# Antibody Fv mutations against a Planctomycetota nucleotidyltransferase domain-containing protein

The target is a nucleotidyltransferase domain-containing protein from Planctomycetota.

Target sequence: MDKNAVLEILSRFRKALESKDIRIAKMILFGSYATGTYKEGSDIDVVVISEDFSGKDYWERIDILSDAIYKVFEPIEAVAMTLEEWEKKESSVVDYVKDGEVIYG

Starting Fv, with each chain numbered sequentially: VH: QVQLQQSGAELMKPGASVKISCKATGYIFLRHVMAWVKQRPGHGLEWIGEIYLYLRLSNYNEKFKGKATFTADTSSNTAYMQLSSLTSEDSAVYYCARRNRDTYALDYWGQGTTLTVSS VL: DIQMTQTTSSLSASLGDRVTISCRASQDISNKLNWYQQKPDGTVKLLIYYASNLQSGVPSRFSGSGSGTDYSLTISNLEQEDIATYFCQQYSSRPWTFGGGTKLEIK

Predicted complex (target, then binder):
């Protein structure tokens, strides 16, 4: 799967999230598809940034993400953050995604 | 036809471990969350936790952390729950149940597996 | 943890009756409540999801209502097959929790 196919998948993923009232401020592609080191079976690693995650705990966010992932049915590994969490760099994932590619927002 | 078929009754000694299986048919196994529920007489139903099969991620009720471990074999569409360090308080009927992705309800349940822990 | 209370643990009624089973949450659960039926043989079925939506294949004599902290399951025109224990369950906050159950018997 090439990067253009991944961008199309992530567009469908964004629309699935928006249908659940998650307004996306930013999406950041990271991991092998961002660095070009992907191979067959690679996961699509993405950070989703939205203020609509505010007040939601980890498992509430996992439910929202997983429902959207199942609608797209592609190997997406997503992390949900608020803008404040992203800007404060308070998650271990932020260290892995600092060289990621902003694909939306 | 959605069906969850659980492994048979178990008689175990204190301190042992047991693994209960839940084989799924009639739907796409990976697209759903599998929950596990404990029922003891006089204690009602307790949610043990759930496994997000596609994500390979498990969420445990804090009460059962260290007691229960969820795994799955995607090639056989089978979910497992292992209970460790068994005591008489683990004697119960255990259910697997599919969590509907859209409604979050446990829409199909296995038939239950009776575990008896006695010396 | 959100505590779910079914104050009536056992209920006896006649065929054809209308019965109401109550469920109270310790805090607002915003209709994130399901109802389940457990037959005497241990078989469990989903009846109602999101407080009031009837699960596919469940007879229309079952209905759910309520909001906030107070919820009810109503069974109209009671039938012999309705002998079971009925559980409410919240999914507003983890861990998911169940009410203690209401056992329905037909006299």
């Amino acid at each position: 799967m090439d990067k253009n196919a991944v961008l199309e998948i992530l567009s469908r993923f964004r629309k699935a999230l928006e249908s659940k009232d998650i307004r996306i401020a930013k999406m950041i592609l990271f991991g092998s598809y961002a660095t070009g080191t992907y191979k067959e079976g690679s996961d699509i690693d993405v950070v989703v940034i939205s203020e609509d995650f505010s007040g939601k705990d980890y498992w509430e966010r996992i439910d929202i993400l997983s429902d959207a992932i199942y609608k797209v049915f592609e190997p997406i590994e997503a992390v949900a953050m608020t803008l404040e969490e992203w800007e404060k760099k308070e998650s271990s994932v932020v260290d892995y995604v600092k060289d990621g590619e902003v694909i939306y927002g | 036809q959605v069906q969850l078929q659980q492994s048979g009754a178990e008689l175990m000694k204190p301190g042992a471990s047991v693994k209960i299986s839940c084989k799924a048919t009639g739907y796409i196994f990976l697209r759903h969350v599998m929950a596990w529920v404990k029922q003891r007489p006089g204690h009602g139903l307790e949610w043990i936790g759930e496994i997000y099969l596609y994500l390979r991620l498990s969420n445990y009720n804090e009460k059962f952390k260290g007691k229960a471990t969820f795994t799955a074999d995607t090639s056989s569409n089978t979910a497992y729950m292992q209970l460790s360090s068994l005591t008489s308080e683990d004697s119960a009927v255990y259910y697997c149940a599919r969590r509907n992705r859209d409604t979050y309800a446990l829409d199909y349940w296995g038939q239950g597996t009776t575990l008896t822990v006695s010396s | 943890d959100i505590q779910m209370t079914q104050t009536t643990s056992s209920l006896s009624a006649s065929l054809g009756d209308r019965v109401t089973i109550s469920c109270r949450a310790s805090q607002d659960i915003s209709n994130k409540l399901n109802w389940y039926q457990q037959k005497p043989d241990g078989t469990v079925k989903l009846l109602i999801y999101y407080a009031s939506n009837l699960q596919s294949g469940v007879p229309s004599r079952f209905s759910g209502s309520g909001s906030g902290t107070d919820y009810s399951l109503t069974i109209s025109n009671l039938e012999q097959e309705d002998i079971a224990t009925y559980f409410c369950q919240q999914y507003s906050s983890r861990p998911w929790t169940f009410g203690g159950g209401t056992k329905l018997e037909i006299k």

All structures and binding effects described here are computed, not measured.

## Trial 1: heavy H32W/Y52H

In the starting design, which is the first reference, heavy H32 (CDR-H1) grazes target Y70. Heavy Y52 (CDR-H2) packs against target W59, I62 and S66 and hydrogen-bonds to D63. H32W/Y52H scores below the reference.

Heavy W32 adds no packing, and H52 only brushes target D63, S66 and Y70. Heavy N59 loses its hydrogen bond to target W59, and heavy E50 now lies near the like-charged target D63. Losing the tyrosine's contacts is a plausible cause, though neither mutation is tested alone.

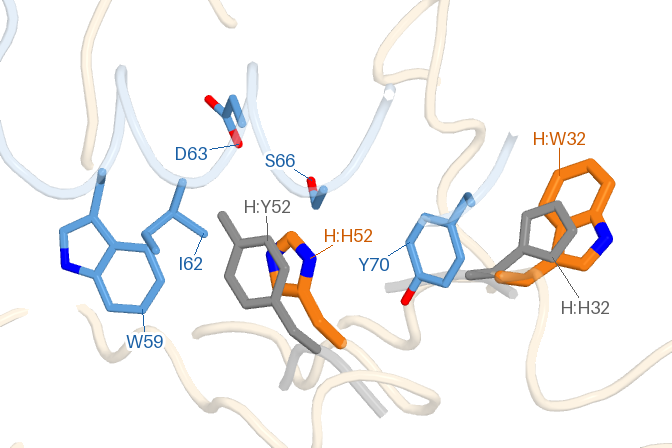
Heavy H32W/Y52H near target W59, I62, D63, S66 and Y70, with old side chains gray, new ones orange and target residues blue. Dashes in these pictures mark polar contacts in a single prediction; the description keeps to bonds found in a majority of the models.

## Trial 2: heavy L57Q

L57Q puts a polar amide in place of a CDR-H2 leucine that packs against target W59 and I62. The variant ranks far worse, and its position on the target is uncertain. In this background, the leucine's nonpolar contacts may be hard to replace.

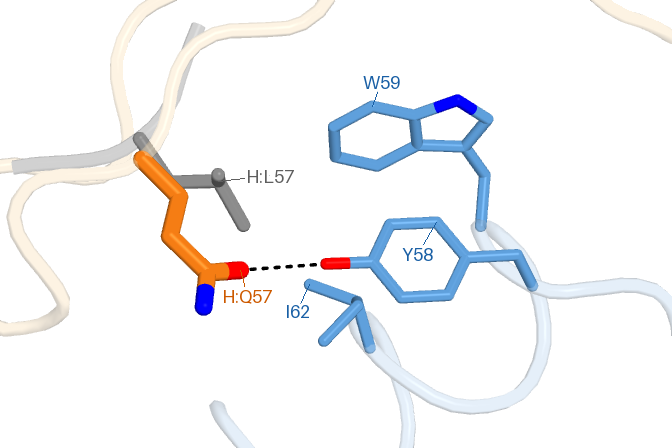
Heavy L57Q with target Y58, W59 and I62.

## Trial 3: heavy V33F

Heavy V33, in CDR-H1, has only marginal contact with target Y70. Enlarging it to phenylalanine gives a much poorer predicted binder with no reliable placement. The ring may need more room than this position offers.

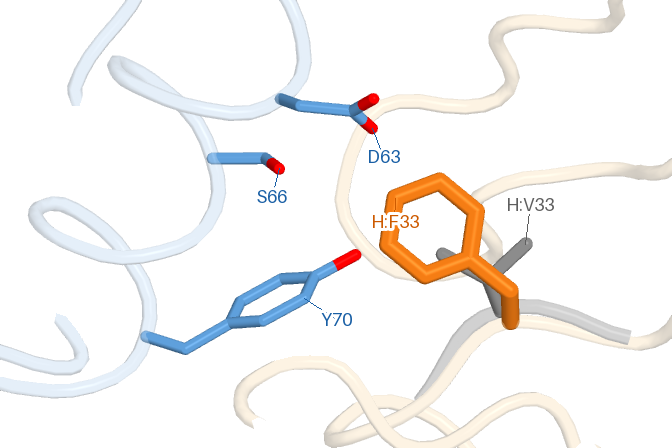
Heavy V33F overlaid on the reference pose, with target D63, S66 and Y70.

## Trial 4: heavy R101P/T103D

In CDR-H3, heavy R101 packs against target D67 and Y70 and forms a salt bridge with D67, while heavy T103 makes no lasting contact. The predicted effect of R101P/T103D is strongly negative.

No dependable complex emerges. Proline could distort the loop, or the added aspartate could be repelled by target D63 and D67.

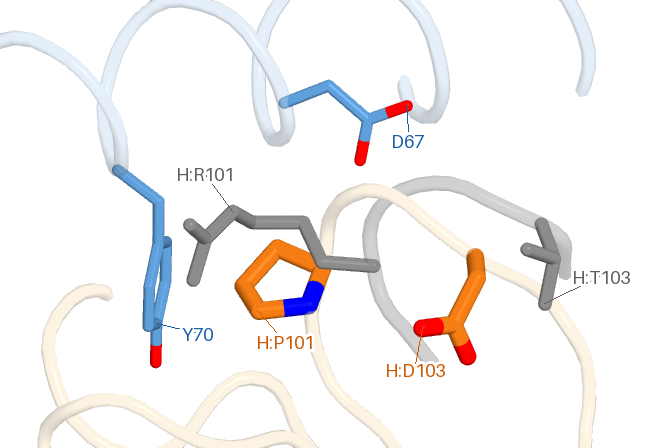
Heavy R101P/T103D with target D67 and Y70.

## Trial 5: heavy I28V

I28V trims a CDR-H1 residue that has no persistent contact with the target. The variant scores level with the reference and is not kept. Valine also stays clear of the target, which probably explains why the change matters so little.

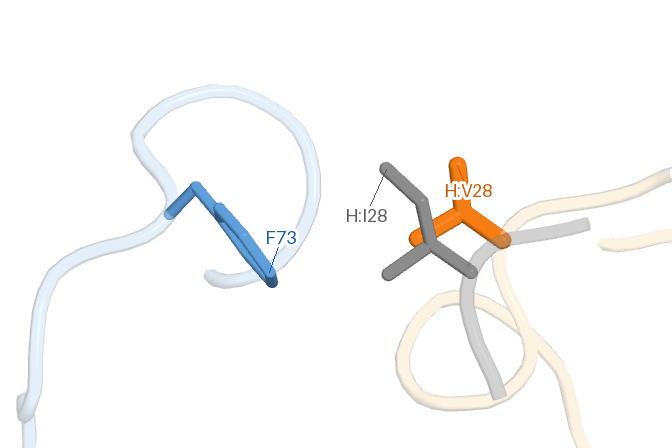
Heavy I28V with target F73.

## Trial 6: heavy N59V

Heavy N59, in CDR-H2, both hydrogen-bonds to and packs against target W59. Replacing it with valine is expected to hurt badly, and the binding mode becomes uncertain. Valine's side chain cannot hydrogen-bond, which suggests that the amide helps hold the target tryptophan.

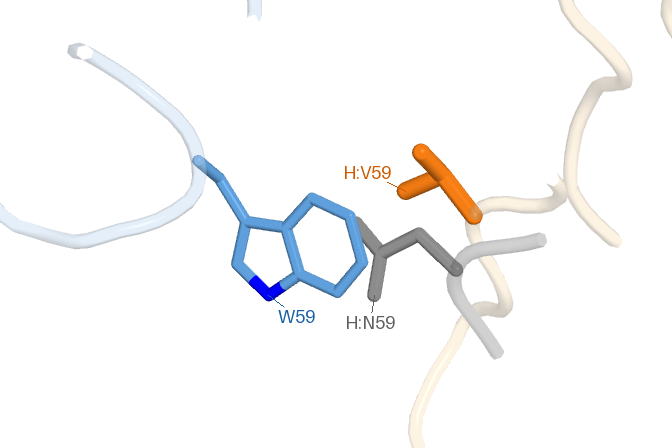
Heavy N59V with target W59.

## Trial 7: heavy R31K/Y52L

R31K alters a CDR-H1 residue resting on target F73, while Y52L replaces the tyrosine that contacts target W59, I62, D63 and S66. The pair scores far below the reference.

The Fv has no well-defined placement. As in trial 1, heavy position 52 loses its phenol ring, a likely cost, but R31K may also contribute.

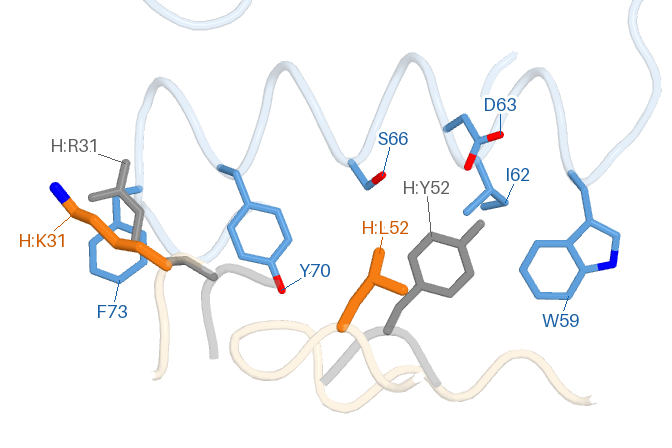
Heavy R31K/Y52L with target W59, I62, D63, S66, Y70 and F73.

## Trial 8: heavy N59F/D102E

N59F replaces the amide bonded to target W59, and D102E lengthens a CDR-H3 acid with no stable target contact. Together they rank far worse.

The modelled complex is unreliable. Phenylalanine, like valine, cannot reproduce the asparagine's hydrogen bond, making N59F the likelier cause.

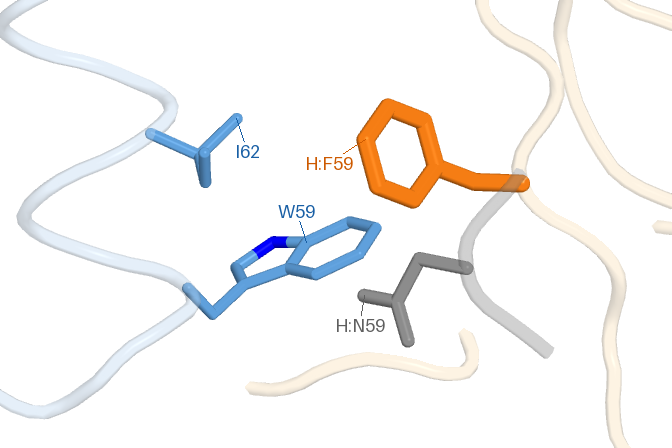
Heavy N59F with target W59 and I62.

## Trial 9: heavy V33W

V33W places tryptophan where the heavy-chain valine just reaches target Y70. The predicted effect is strongly negative, with no trustworthy pose. Both aromatic replacements therefore fare alike, consistent with a tight space around this position.

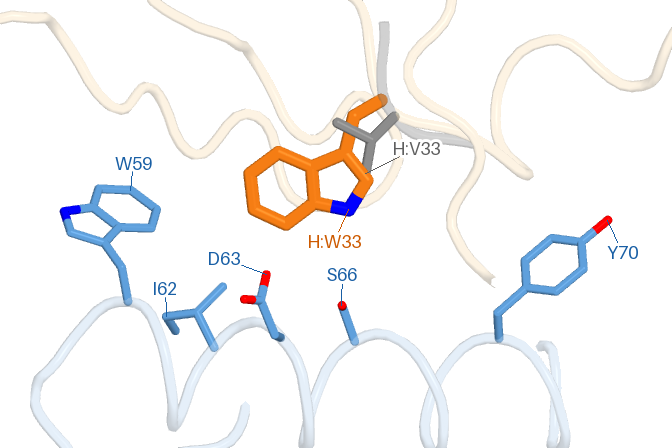
Heavy V33W with target W59, I62, D63, S66 and Y70.

## Trial 10: heavy L30W

Heavy L30, in CDR-H1, lightly touches target Y70. With tryptophan here, the Fv is a poorer predicted binder.

Heavy W30 packs against target F73, but heavy Y54 loses its packing on target E74. The large indole may gain its contact at the expense of the neighbouring loop.

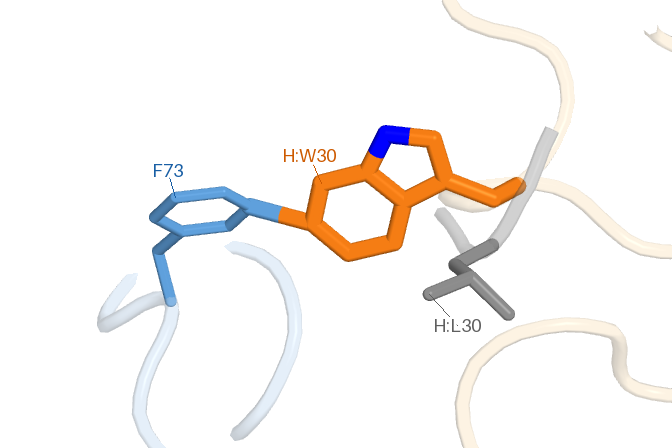
Heavy L30W with target F73.

## Trial 11: heavy L30F

L30F puts a smaller aromatic ring in place of the same leucine beside target Y70. The predicted effect is neutral, and the reference stands.

Heavy F30 also packs against target F73, without the loss at heavy Y54. Phenylalanine seems easier to accommodate than tryptophan, but reaching F73 from here brings no evident benefit.

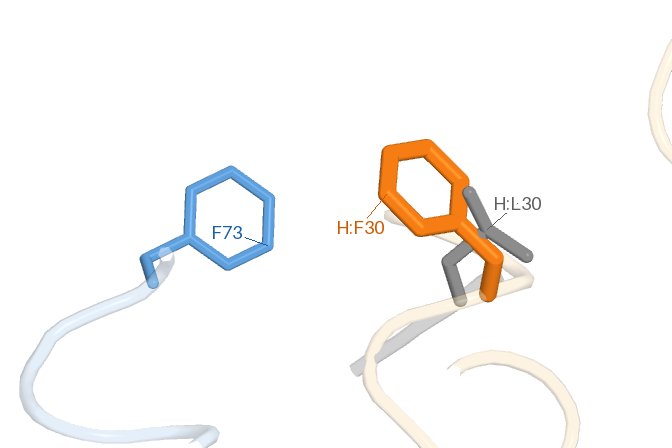
Heavy L30F with target F73.

## Trial 12: heavy Y54W/S58Y

Heavy Y54 (CDR-H2) packs against target I69, Y70, E74 and P75, where a helix gives way to a loop, and hydrogen-bonds to the E74 backbone. Heavy S58 skims target W59. Y54W/S58Y ranks worse.

Its pose is too uncertain to assign contacts. Loss of the hydroxyl at heavy position 54 or added bulk at either site could be responsible.

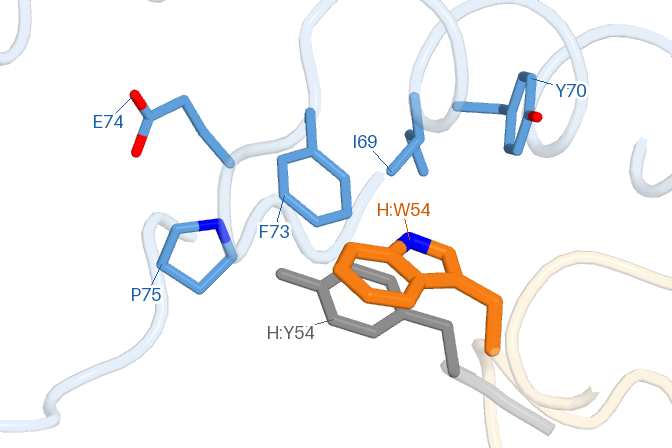
Heavy Y54W with target I69, Y70, F73, E74 and P75.

## Trial 13: heavy D102E

D102E is now tested alone, extending the heavy-chain acid that has no steady partner on the target. It ranks about the same and is not adopted. Glutamate finds no steady partner either, which supports N59F as the main cause of the drop in trial 8.

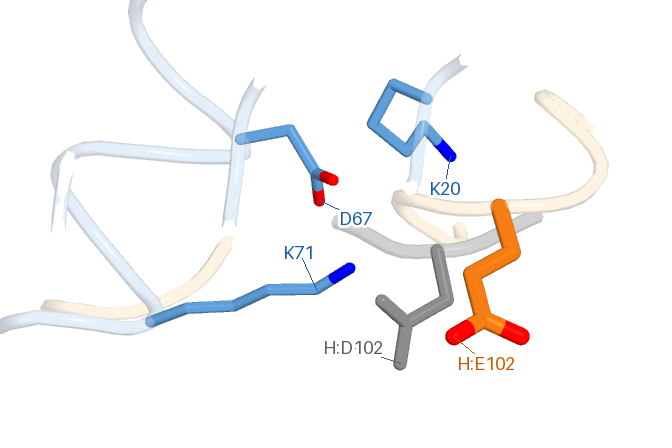
Heavy D102E with target K20, D67 and K71.

## Trial 14: heavy R101T

R101T shortens and neutralizes the CDR-H3 arginine that pairs with target D67 and packs against D67 and Y70. It scores above the reference and becomes the new one.

Heavy T101 keeps the Y70 packing and gives up the salt bridge. The contacts alone do not explain the gain, although a compact side chain may cost less to immobilize. The result in trial 4 is thus unlikely to reflect just the missing salt bridge.

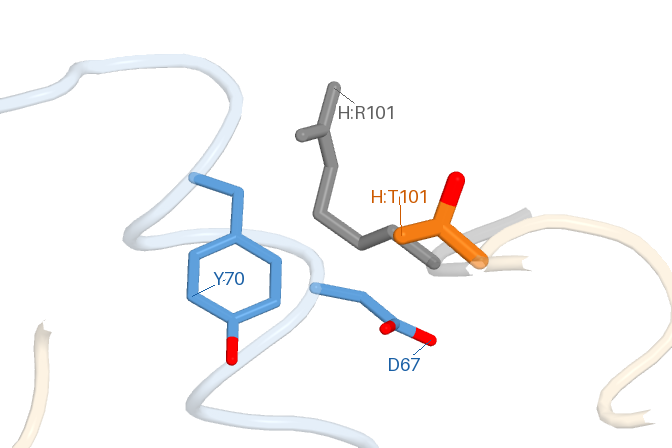
Heavy R101T with target D67 and Y70.

## Trial 15: heavy L55W

On the R101T background, L55W enlarges a CDR-H2 leucine lying against target S66 and I69. The mutation is expected to help and is carried forward.

Heavy W55 packs against target I62, L65 and I69 and hydrogen-bonds to S66. The indole probably suits this helical face because it combines a broad nonpolar surface with an NH donor.

Nearby, heavy Y54 moves its hydrogen bond from the backbone of target E74 to that of I76 and leaves F73, while heavy L57 leaves target I62. Heavy R31 gains packing on target Y70, and heavy T101 a hydrogen bond to target D67.

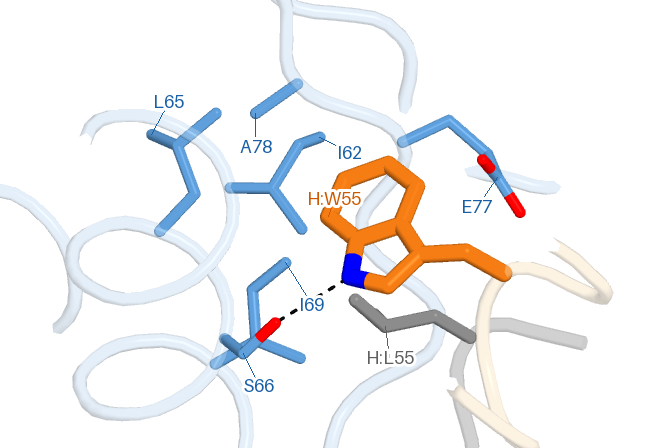
Heavy L55W with target I62, L65, S66, I69, E77 and A78.

## Trial 16: heavy L57Q/R99K

In the R101T/L55W reference, heavy L57 packs against target Y58 and W59, and heavy R99 (CDR-H3) forms a salt bridge with target D63. L57Q/R99K is a better predicted binder and becomes the reference.

Heavy Q57 retains the packing and adds a hydrogen bond to target Y58, while K99 preserves the salt bridge. Heavy H32 now packs against target Y70, and heavy Y104 and the heavy D102 backbone hydrogen-bond to target K20. Heavy Y54 loses its packing on target Y70, and heavy T101 its contacts with target D67.

The contrast with trial 2 suggests that context matters: with heavy W55 covering target I62, position 57 may be free to turn polar. R99K and R101T are also present, however, so the gain cannot be assigned to L57Q.

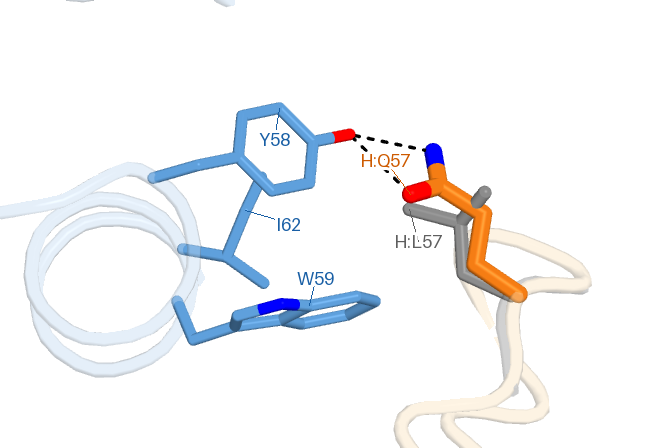
Heavy L57Q with target Y58, W59 and I62.

## Final design and target preferences

The best design carries heavy L55W/L57Q/R99K/R101T. It ranks far better than the start, and its predicted interface is confident.

Final sequence: VH: QVQLQQSGAELMKPGASVKISCKATGYIFLRHVMAWVKQRPGHGLEWIGEIYLYWRQSNYNEKFKGKATFTADTSSNTAYMQLSSLTSEDSAVYYCARKNTDTYALDYWGQGTTLTVSS VL: DIQMTQTTSSLSASLGDRVTISCRASQDISNKLNWYQQKPDGTVKLLIYYASNLQSGVPSRFSGSGSGTDYSLTISNLEQEDIATYFCQQYSSRPWTFGGGTKLEIK

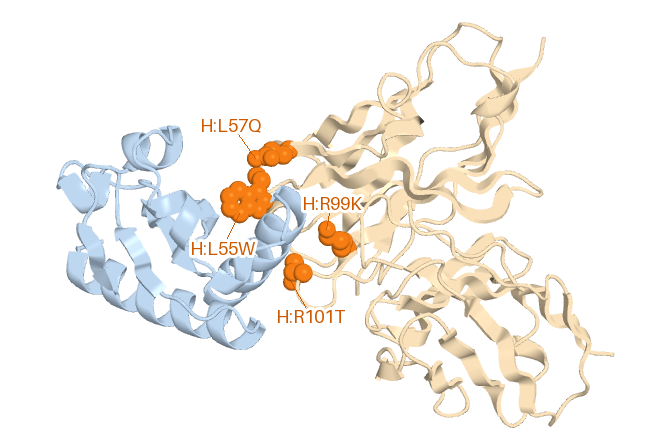
The final complex, with the target pale blue, the Fv pale orange and side chains that differ from the start as orange spheres.

The predictions favor aromatic side chains with hydrogen-bond donors along the target helix spanning Y58 to K71. Tryptophan at heavy 55 covers target I62, L65 and I69 and bonds to S66. Tyrosine at heavy 52 links target W59, I62 and D63, and tyrosine at heavy 54 reaches target I69 and the I76 backbone.

Target W59 is best met by asparagine at heavy 59, and glutamine at heavy 57 suits target Y58 in the final background. Target D63 is paired with positive charges from heavy K99 and light R94. At heavy 101, a small threonine against target Y70 is preferred to an arginine paired with D67. Heavy I28, R31 and H32 cover the target Y70 and F73 patch, while heavy D102 ends up forming salt bridges with target K20 and K71, despite lying near D67.

The predictions disfavor large aromatics at heavy 33, tryptophan at heavy 30, nonpolar replacements at heavy 59, and L57Q alone in the starting design. Replacing heavy Y52 or Y54 and introducing heavy R101P/T103D also look unfavorable, although that evidence comes only from paired mutations.